A binder for this site on a DUF3515 family protein from Pseudokineococcus had to grip a surface rich in alanine, serine and proline, with a modest patch of larger aliphatic side chains and charged groups around it. All binding effects described here came from structure prediction, as did the structures, and none from experiment.

Target sequence: MTGTAPRRRALVAATALLLLPGCGGSPVAAPAAPEAADPGCASVLVLVREVDELAGLPRVASTGQSTAAWASPDRSEQVVLRCGVDLPGPTTDACLSVDGVDWVASDAEASPPWTTYGRAPATQVAVTGDLTAADVLPGLGGAVEALEARRSCS

The starting minibinder, of 90 residues: NKKVLKKLPKFFEEVVKDLRENGFSESEARNIVQENVVDLYDDVLEILSSDDPEKKLEEYKEKYKKKYAKDKKLAEILVEALEKLLKLLQ

A model of the two together, with the target as the first chain:
Amino acid sequence: MTGTAPRRRALVAATALLLLPGCGGSPVAAPAAPEAADPGCASVLVLVREVDELAGLPRVASTGQSTAAWASPDRSEQVVLRCGVDLPGPTTDACLSVDGVDWVASDAEASPPWTTYGRAPATQVAVTGDLTAADVLPGLGGAVEALEARRSCS
Amino acid sequence: NKKVLKKLPKFFEEVVKDLRENGFSESEARNIVQENVVDLYDDVLEILSSDDPEKKLEEYKEKYKKKYAKDKKLAEILVEALEKLLKLLQ
């Protein structure tokens, strides 16, 4: 019996609190994208773990495969990342280049999701609340640029 | 370091390929990688930051052998993936 350390029964909760920053509160809903199991998304997932805070929002748990989330305690402000969405085709929609990563919006509404352009698999970032693309996207480039750019917006 | 990070997609594709060559379907192999990718990466970081990396490596190899004791070939592939990822990130 390895009872010298009941850490697995009693101390695990304390250790888990130290090892799982941002795991307080309910998970943010983030449905898995169609290509969430693409091994390129494994790379995005491990690299996005380095982003403990985004636009002032702490990292929180998310529900779907190859997803990440940051949110306010009351969840009124959320950023949801989903790797493996459909690749955007050539388009006249808004395009932003942020630190060498190109992002396109699929619809020009007030808070459109932004999807990486020219990299496969594609990663989508959706924002709930008052945050803008400029608040959010600079913090995510490091995670997605591991996937080689094959095209650019311009 | 950013040059090394750009090798991660190919690395994980190769683990999927190894699993497929050993009897797993494409979907099974992809899901096995996804189930283990965070642990593999975190384990390598722990090894690299350890005072005794050789001892730590052996401890994590045993972790995967125990996790997949019912499927020794799967355990071998993940132990090999751990070793290869360690070399890639050194």

The binder's first helix lay against target Pro39, Ser43 and Leu47, while its second reached from the target's loop around Ala37 to Val46 and Arg49. Each design was compared with the baseline, the best design up to that point.

The first replacement, Y41V, shortened a second-helix tyrosine that rested on target Val46. The predicted effect was strongly negative, and no reliable binding arrangement emerged. Valine may have been too short to cover the surface that the ring had reached.

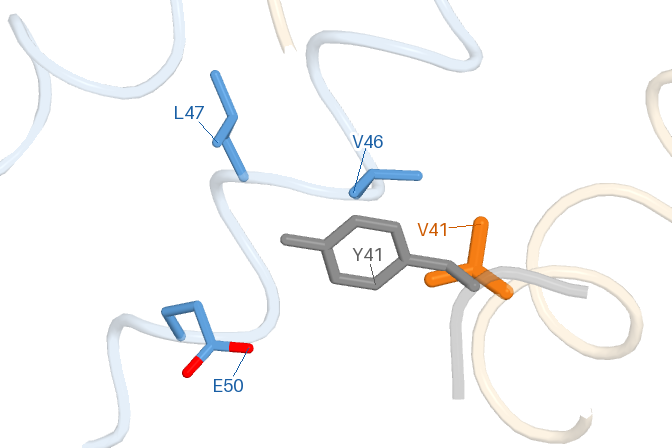
Y41V, with the old side chain in gray, the new one in orange, and target Val46, Leu47 and Glu50 in blue. Here and below, any dashes link polar atoms that lie close in one sampled model; the discussion ignores those that don't recur across predictions.

E13P and N31R came together: binder Glu13 had touched target Pro39, while Asn31 had only grazed target Ala37 and Gln65. The modelled interface deteriorated sharply, leaving the binder's placement uncertain. Proline probably disturbed the first helix's backbone hydrogen bonding, although arginine could also have contributed.

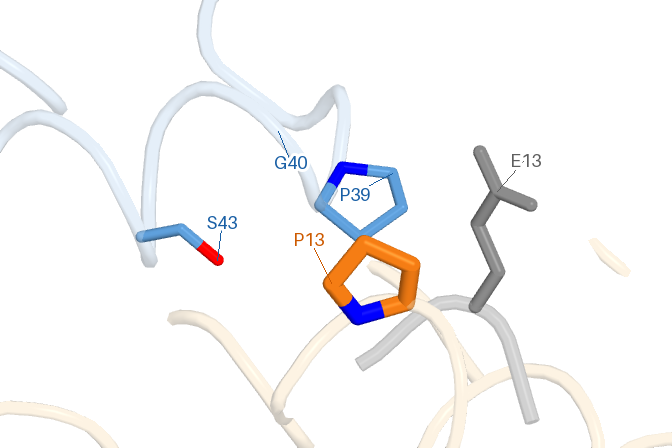
E13P beside target Pro39, Gly40 and Ser43.

L5E put a charge early in the first helix, where leucine had contacted target Leu47. It was predicted to be highly beneficial and became the baseline. Glutamate kept the same contact, so the contacts did not explain the gain. A long polar side chain may have suited a partly exposed edge.

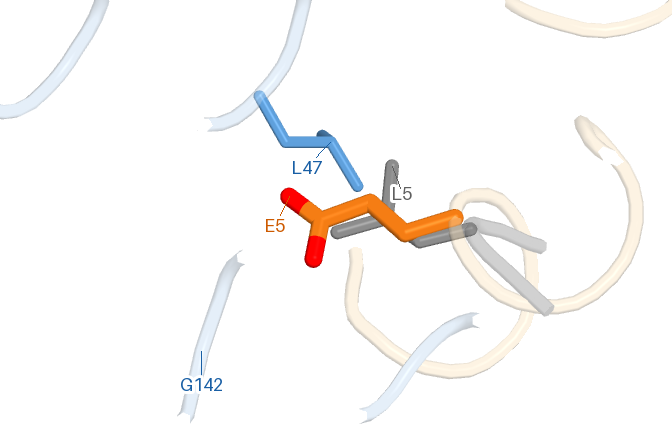
L5E with target Leu47 and Gly142.

Q34L and D42E altered the second helix. Binder Gln34 had lain against target Ala37 and Gln65 and hydrogen-bonded to Ser66 and the Asp38 backbone; binder Asp42 had formed a salt bridge with target Arg49. The modelled interface improved, and both replacements were carried forward. Leu34 touched target Ala37, Ala42 and Gln65, and Glu42 kept the bridge, although binder Arg30 lost its bridge to target Glu35 and binder Val38 left target Leu45. Nonpolar packing or the longer acid's reach may have outweighed these losses and the missing hydrogen bonds.

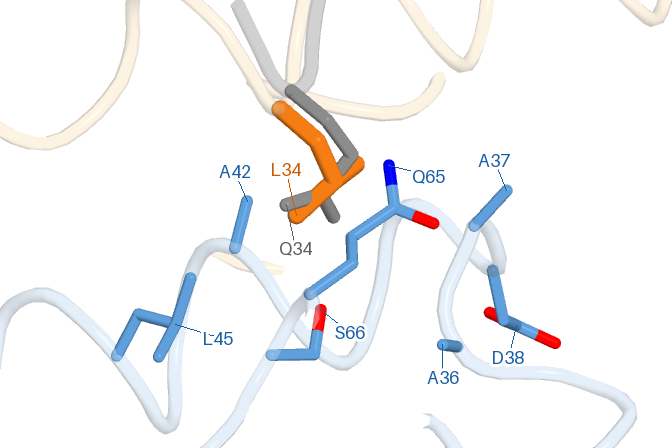
Q34L among target Ala36, Ala37, Asp38, Ala42, Leu45, Gln65 and Ser66.

F12I removed a first-helix ring that sat over target Ala42 and Ser43. The predicted effect was negative. Isoleucine retained both contacts and added target Pro39, but binder Pro9 lost target Ser43 and Ala146, suggesting that a smaller side chain changed how the helix settled.

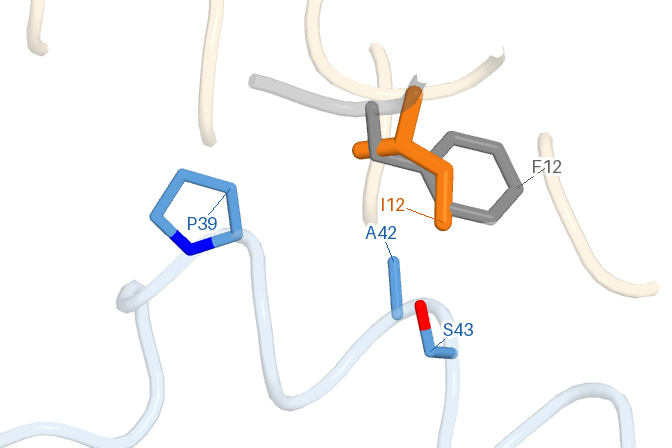
F12I facing target Pro39, Ala42 and Ser43.

The next design paired N31T with V38E. In this baseline, binder Asn31 hydrogen-bonded to target Gln65, and Val38 leaned on target Arg49. The pair was predicted to be strongly deleterious. Threonine made no lasting contact, and glutamate touched Arg49 without forming a salt bridge. Either the lost hydrogen bond or an unpaired, partly buried charge could have been responsible.

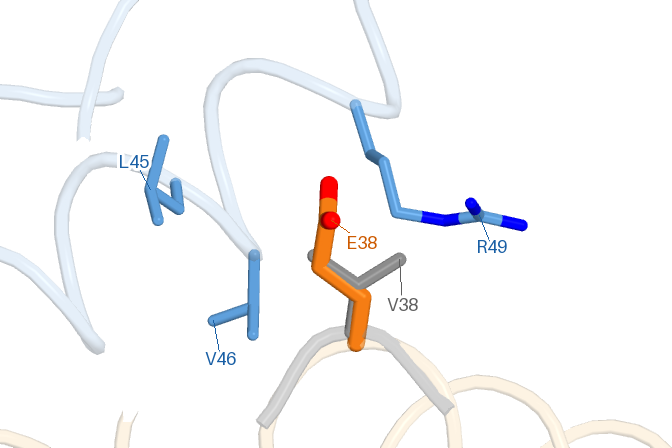
V38E near target Leu45, Val46 and Arg49.

K72P replaced a fourth-helix lysine that had no persistent contact with the target. It was predicted to be neutral and was not kept. Proline likewise stayed off the target, which probably explained the indifference, though it remained a risk to the helix.

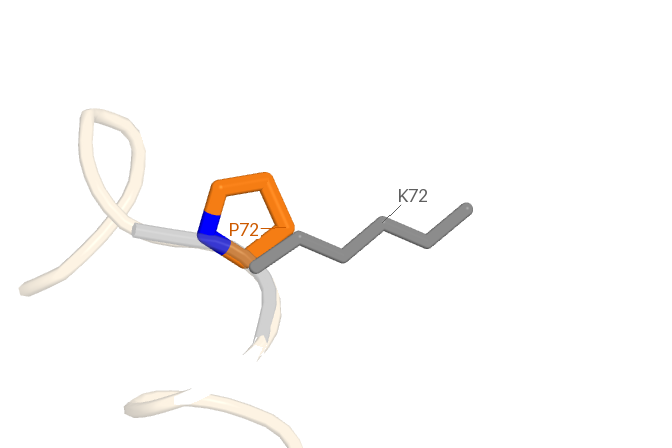
K72P, with no target residue near enough to draw.

I47V and S49E changed second-helix residues that also lacked regular target contacts. The modelled interface was essentially unchanged, and the baseline stood. Neither new side chain engaged the target, so their size and charge presumably mattered little.

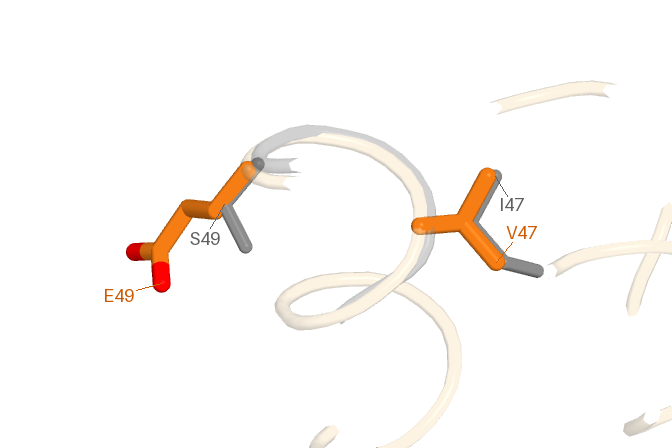
I47V and S49E, with no target residue within drawing range.

E13K reversed a charge beside target Pro39, while R30Y replaced an arginine lying across target Ala37 and Pro39. Together they had a strongly negative predicted effect. The binder could not be placed with confidence; disruption around Pro39 was plausible, but this design could not separate the replacements.

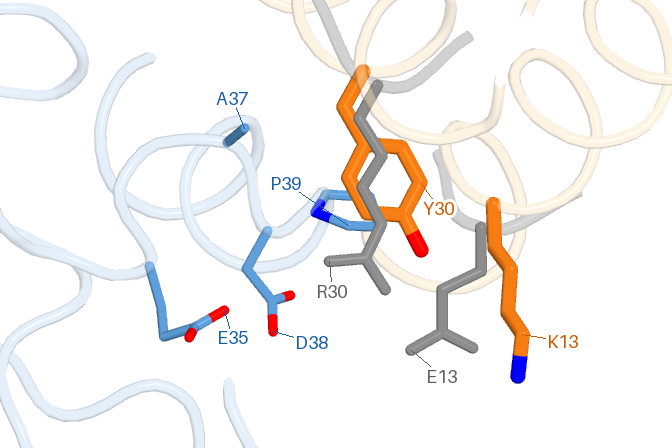
E13K and R30Y with target Glu35, Ala37, Asp38 and Pro39.

K2H and N31L replaced the binder's salt-bridge partner for target Glu145 and its hydrogen-bond partner for target Gln65, respectively. The modelled interface deteriorated greatly, and no dependable complex resulted. Histidine is mostly uncharged and leucine's side chain cannot hydrogen-bond, so the loss of either polar link might have mattered.

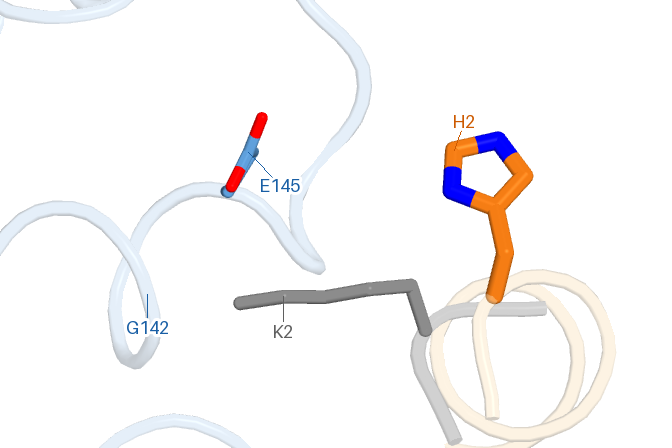
K2H overlaid on the earlier design's pose, with target Gly142 and Glu145.

F12L returned to the phenylalanine over target Ala42 and Ser43. This replacement was predicted to be severely deleterious. Leucine held only Ala42, while binder Lys2 lost its bridge to target Glu145 and binder Leu8 shifted from target Leu47 to Ser43 and Val46. As with isoleucine, an aliphatic side chain apparently could not seat the helix as the broad ring had.

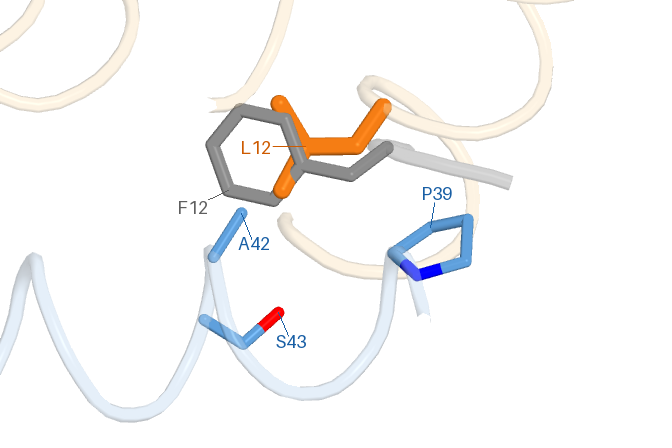
F12L against target Pro39, Ala42 and Ser43.

K6W introduced a large ring where a first-helix lysine had just brushed target Glu145 and Ala146. The predicted effect was heavily negative, with no well-defined binding mode. The sparse original contacts offered little explanation, though crowding or the loss of positive charge near an acid was possible.

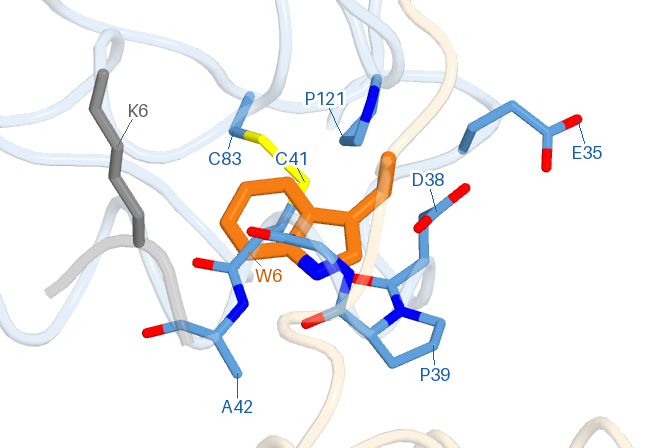
K6W superimposed on the earlier design's pose, with target residues including Glu35, Asp38, Pro39 and Pro121.

V37I enlarged a second-helix valine nestled against target Ala42 and Val46. The modelled interface deteriorated markedly. Isoleucine lost Val46, and binder Tyr41 lost its hydrogen bond to target Glu50, although binder Val38 regained target Leu45. Even an extra methylene seemed enough to displace this closely fitted helix.

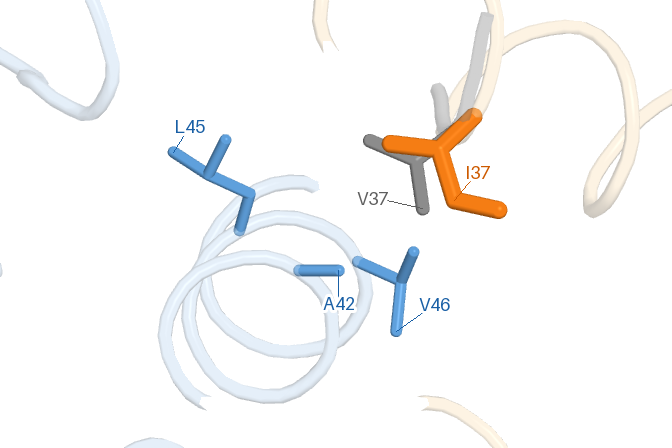
V37I beside target Ala42, Leu45 and Val46.

R30Y was then made alone, at the arginine spanning target Ala37 and Pro39. It was predicted to be strongly deleterious. Tyrosine preserved those contacts and binder Lys6 gained a hydrogen bond to the target's Glu145 backbone, but binder Pro9 and Glu13 lost target Leu147 and Pro39, respectively. A flexible cation may have suited this acidic loop better than a rigid ring.

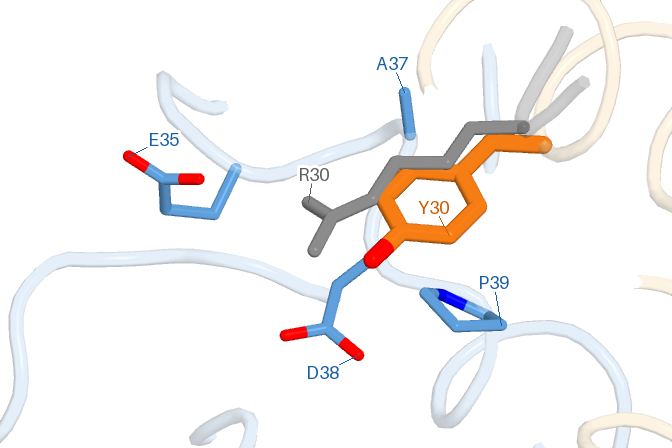
R30Y near target Glu35, Ala37, Asp38 and Pro39.

P9W replaced the first-helix proline tucked against target Ser43, Ala146 and Leu147. A large negative effect was predicted, and the binder had no convincing position. Tryptophan was probably too bulky for so close an approach.

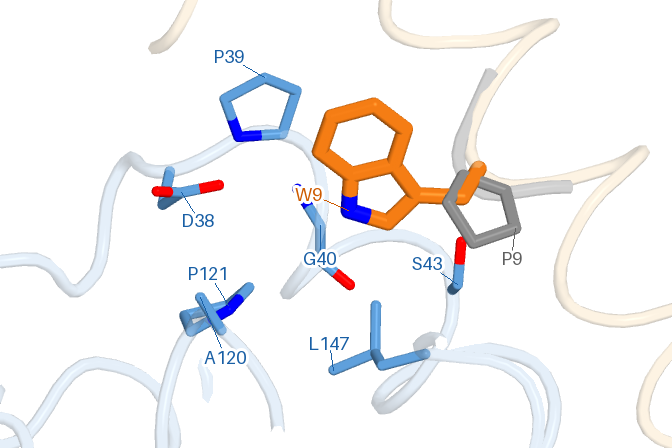
P9W laid over the earlier design's pose, with target residues including Pro39, Ser43, Pro121 and Leu147.

E5K and L34V changed the glutamate that touched target Leu47 near the like-charged Glu50, and the leucine on target Ala37, Ala42 and Gln65. The combination was predicted to be neutral and was not adopted. Lys5 kept Leu47, hydrogen-bonded to the target's Gly142 backbone and took over the Glu145 salt bridge from binder Lys2, while Val34 lost target Ala42. Gains and losses, including shifts along the first helix, may have cancelled.

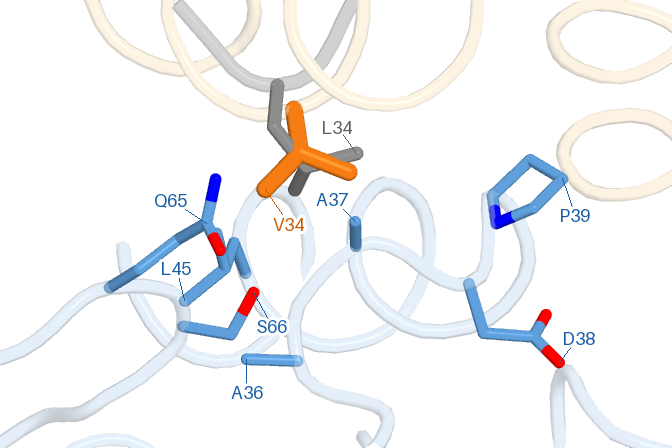
L34V among target Ala36, Ala37, Asp38, Pro39, Leu45, Gln65 and Ser66.

The best design overall carried L5E, Q34L and D42E, and its confidently modelled interface was much improved over the start: NKKVEKKLPKFFEEVVKDLRENGFSESEARNIVLENVVDLYEDVLEILSSDDPEKKLEEYKEKYKKKYAKDKKLAEILVEALEKLLKLLQ

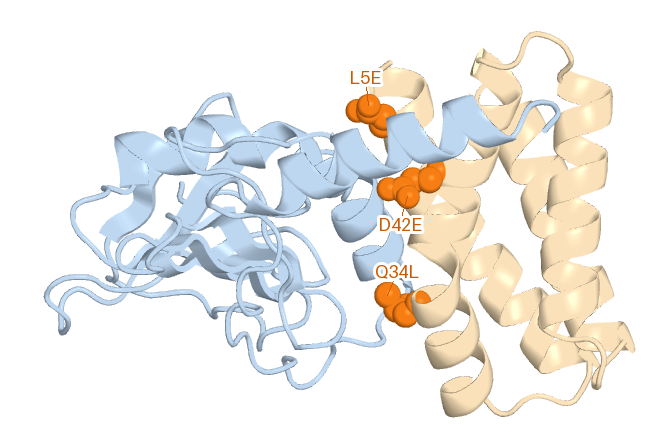
The final complex, with the target in pale blue, the binder in pale orange and side chains that differ from the start as orange spheres.

The predictions favored a closely fitted nonpolar centre on the binder: compact Pro9 by target Ser43 and Leu147, aromatic Phe12 over target Ala42 and Ser43, and small Val37 and long, aromatic Tyr41 on target Val46. Around it, they preferred glutamate to leucine at binder position 5, where lysine was tolerated alongside L34V, and arginine to tyrosine at position 30. They also favored Leu34 on the target's alanines together with Glu42 opposite target Arg49. Binder Lys2, Glu13, Asn31 and Val38 appeared worth keeping, though they were changed only in pairs. The changes to avoid were added bulk at binder positions 6, 9 and 37 and aliphatic substitutes for the rings at 12 and 41, while replacements away from the interface offered no predicted gain.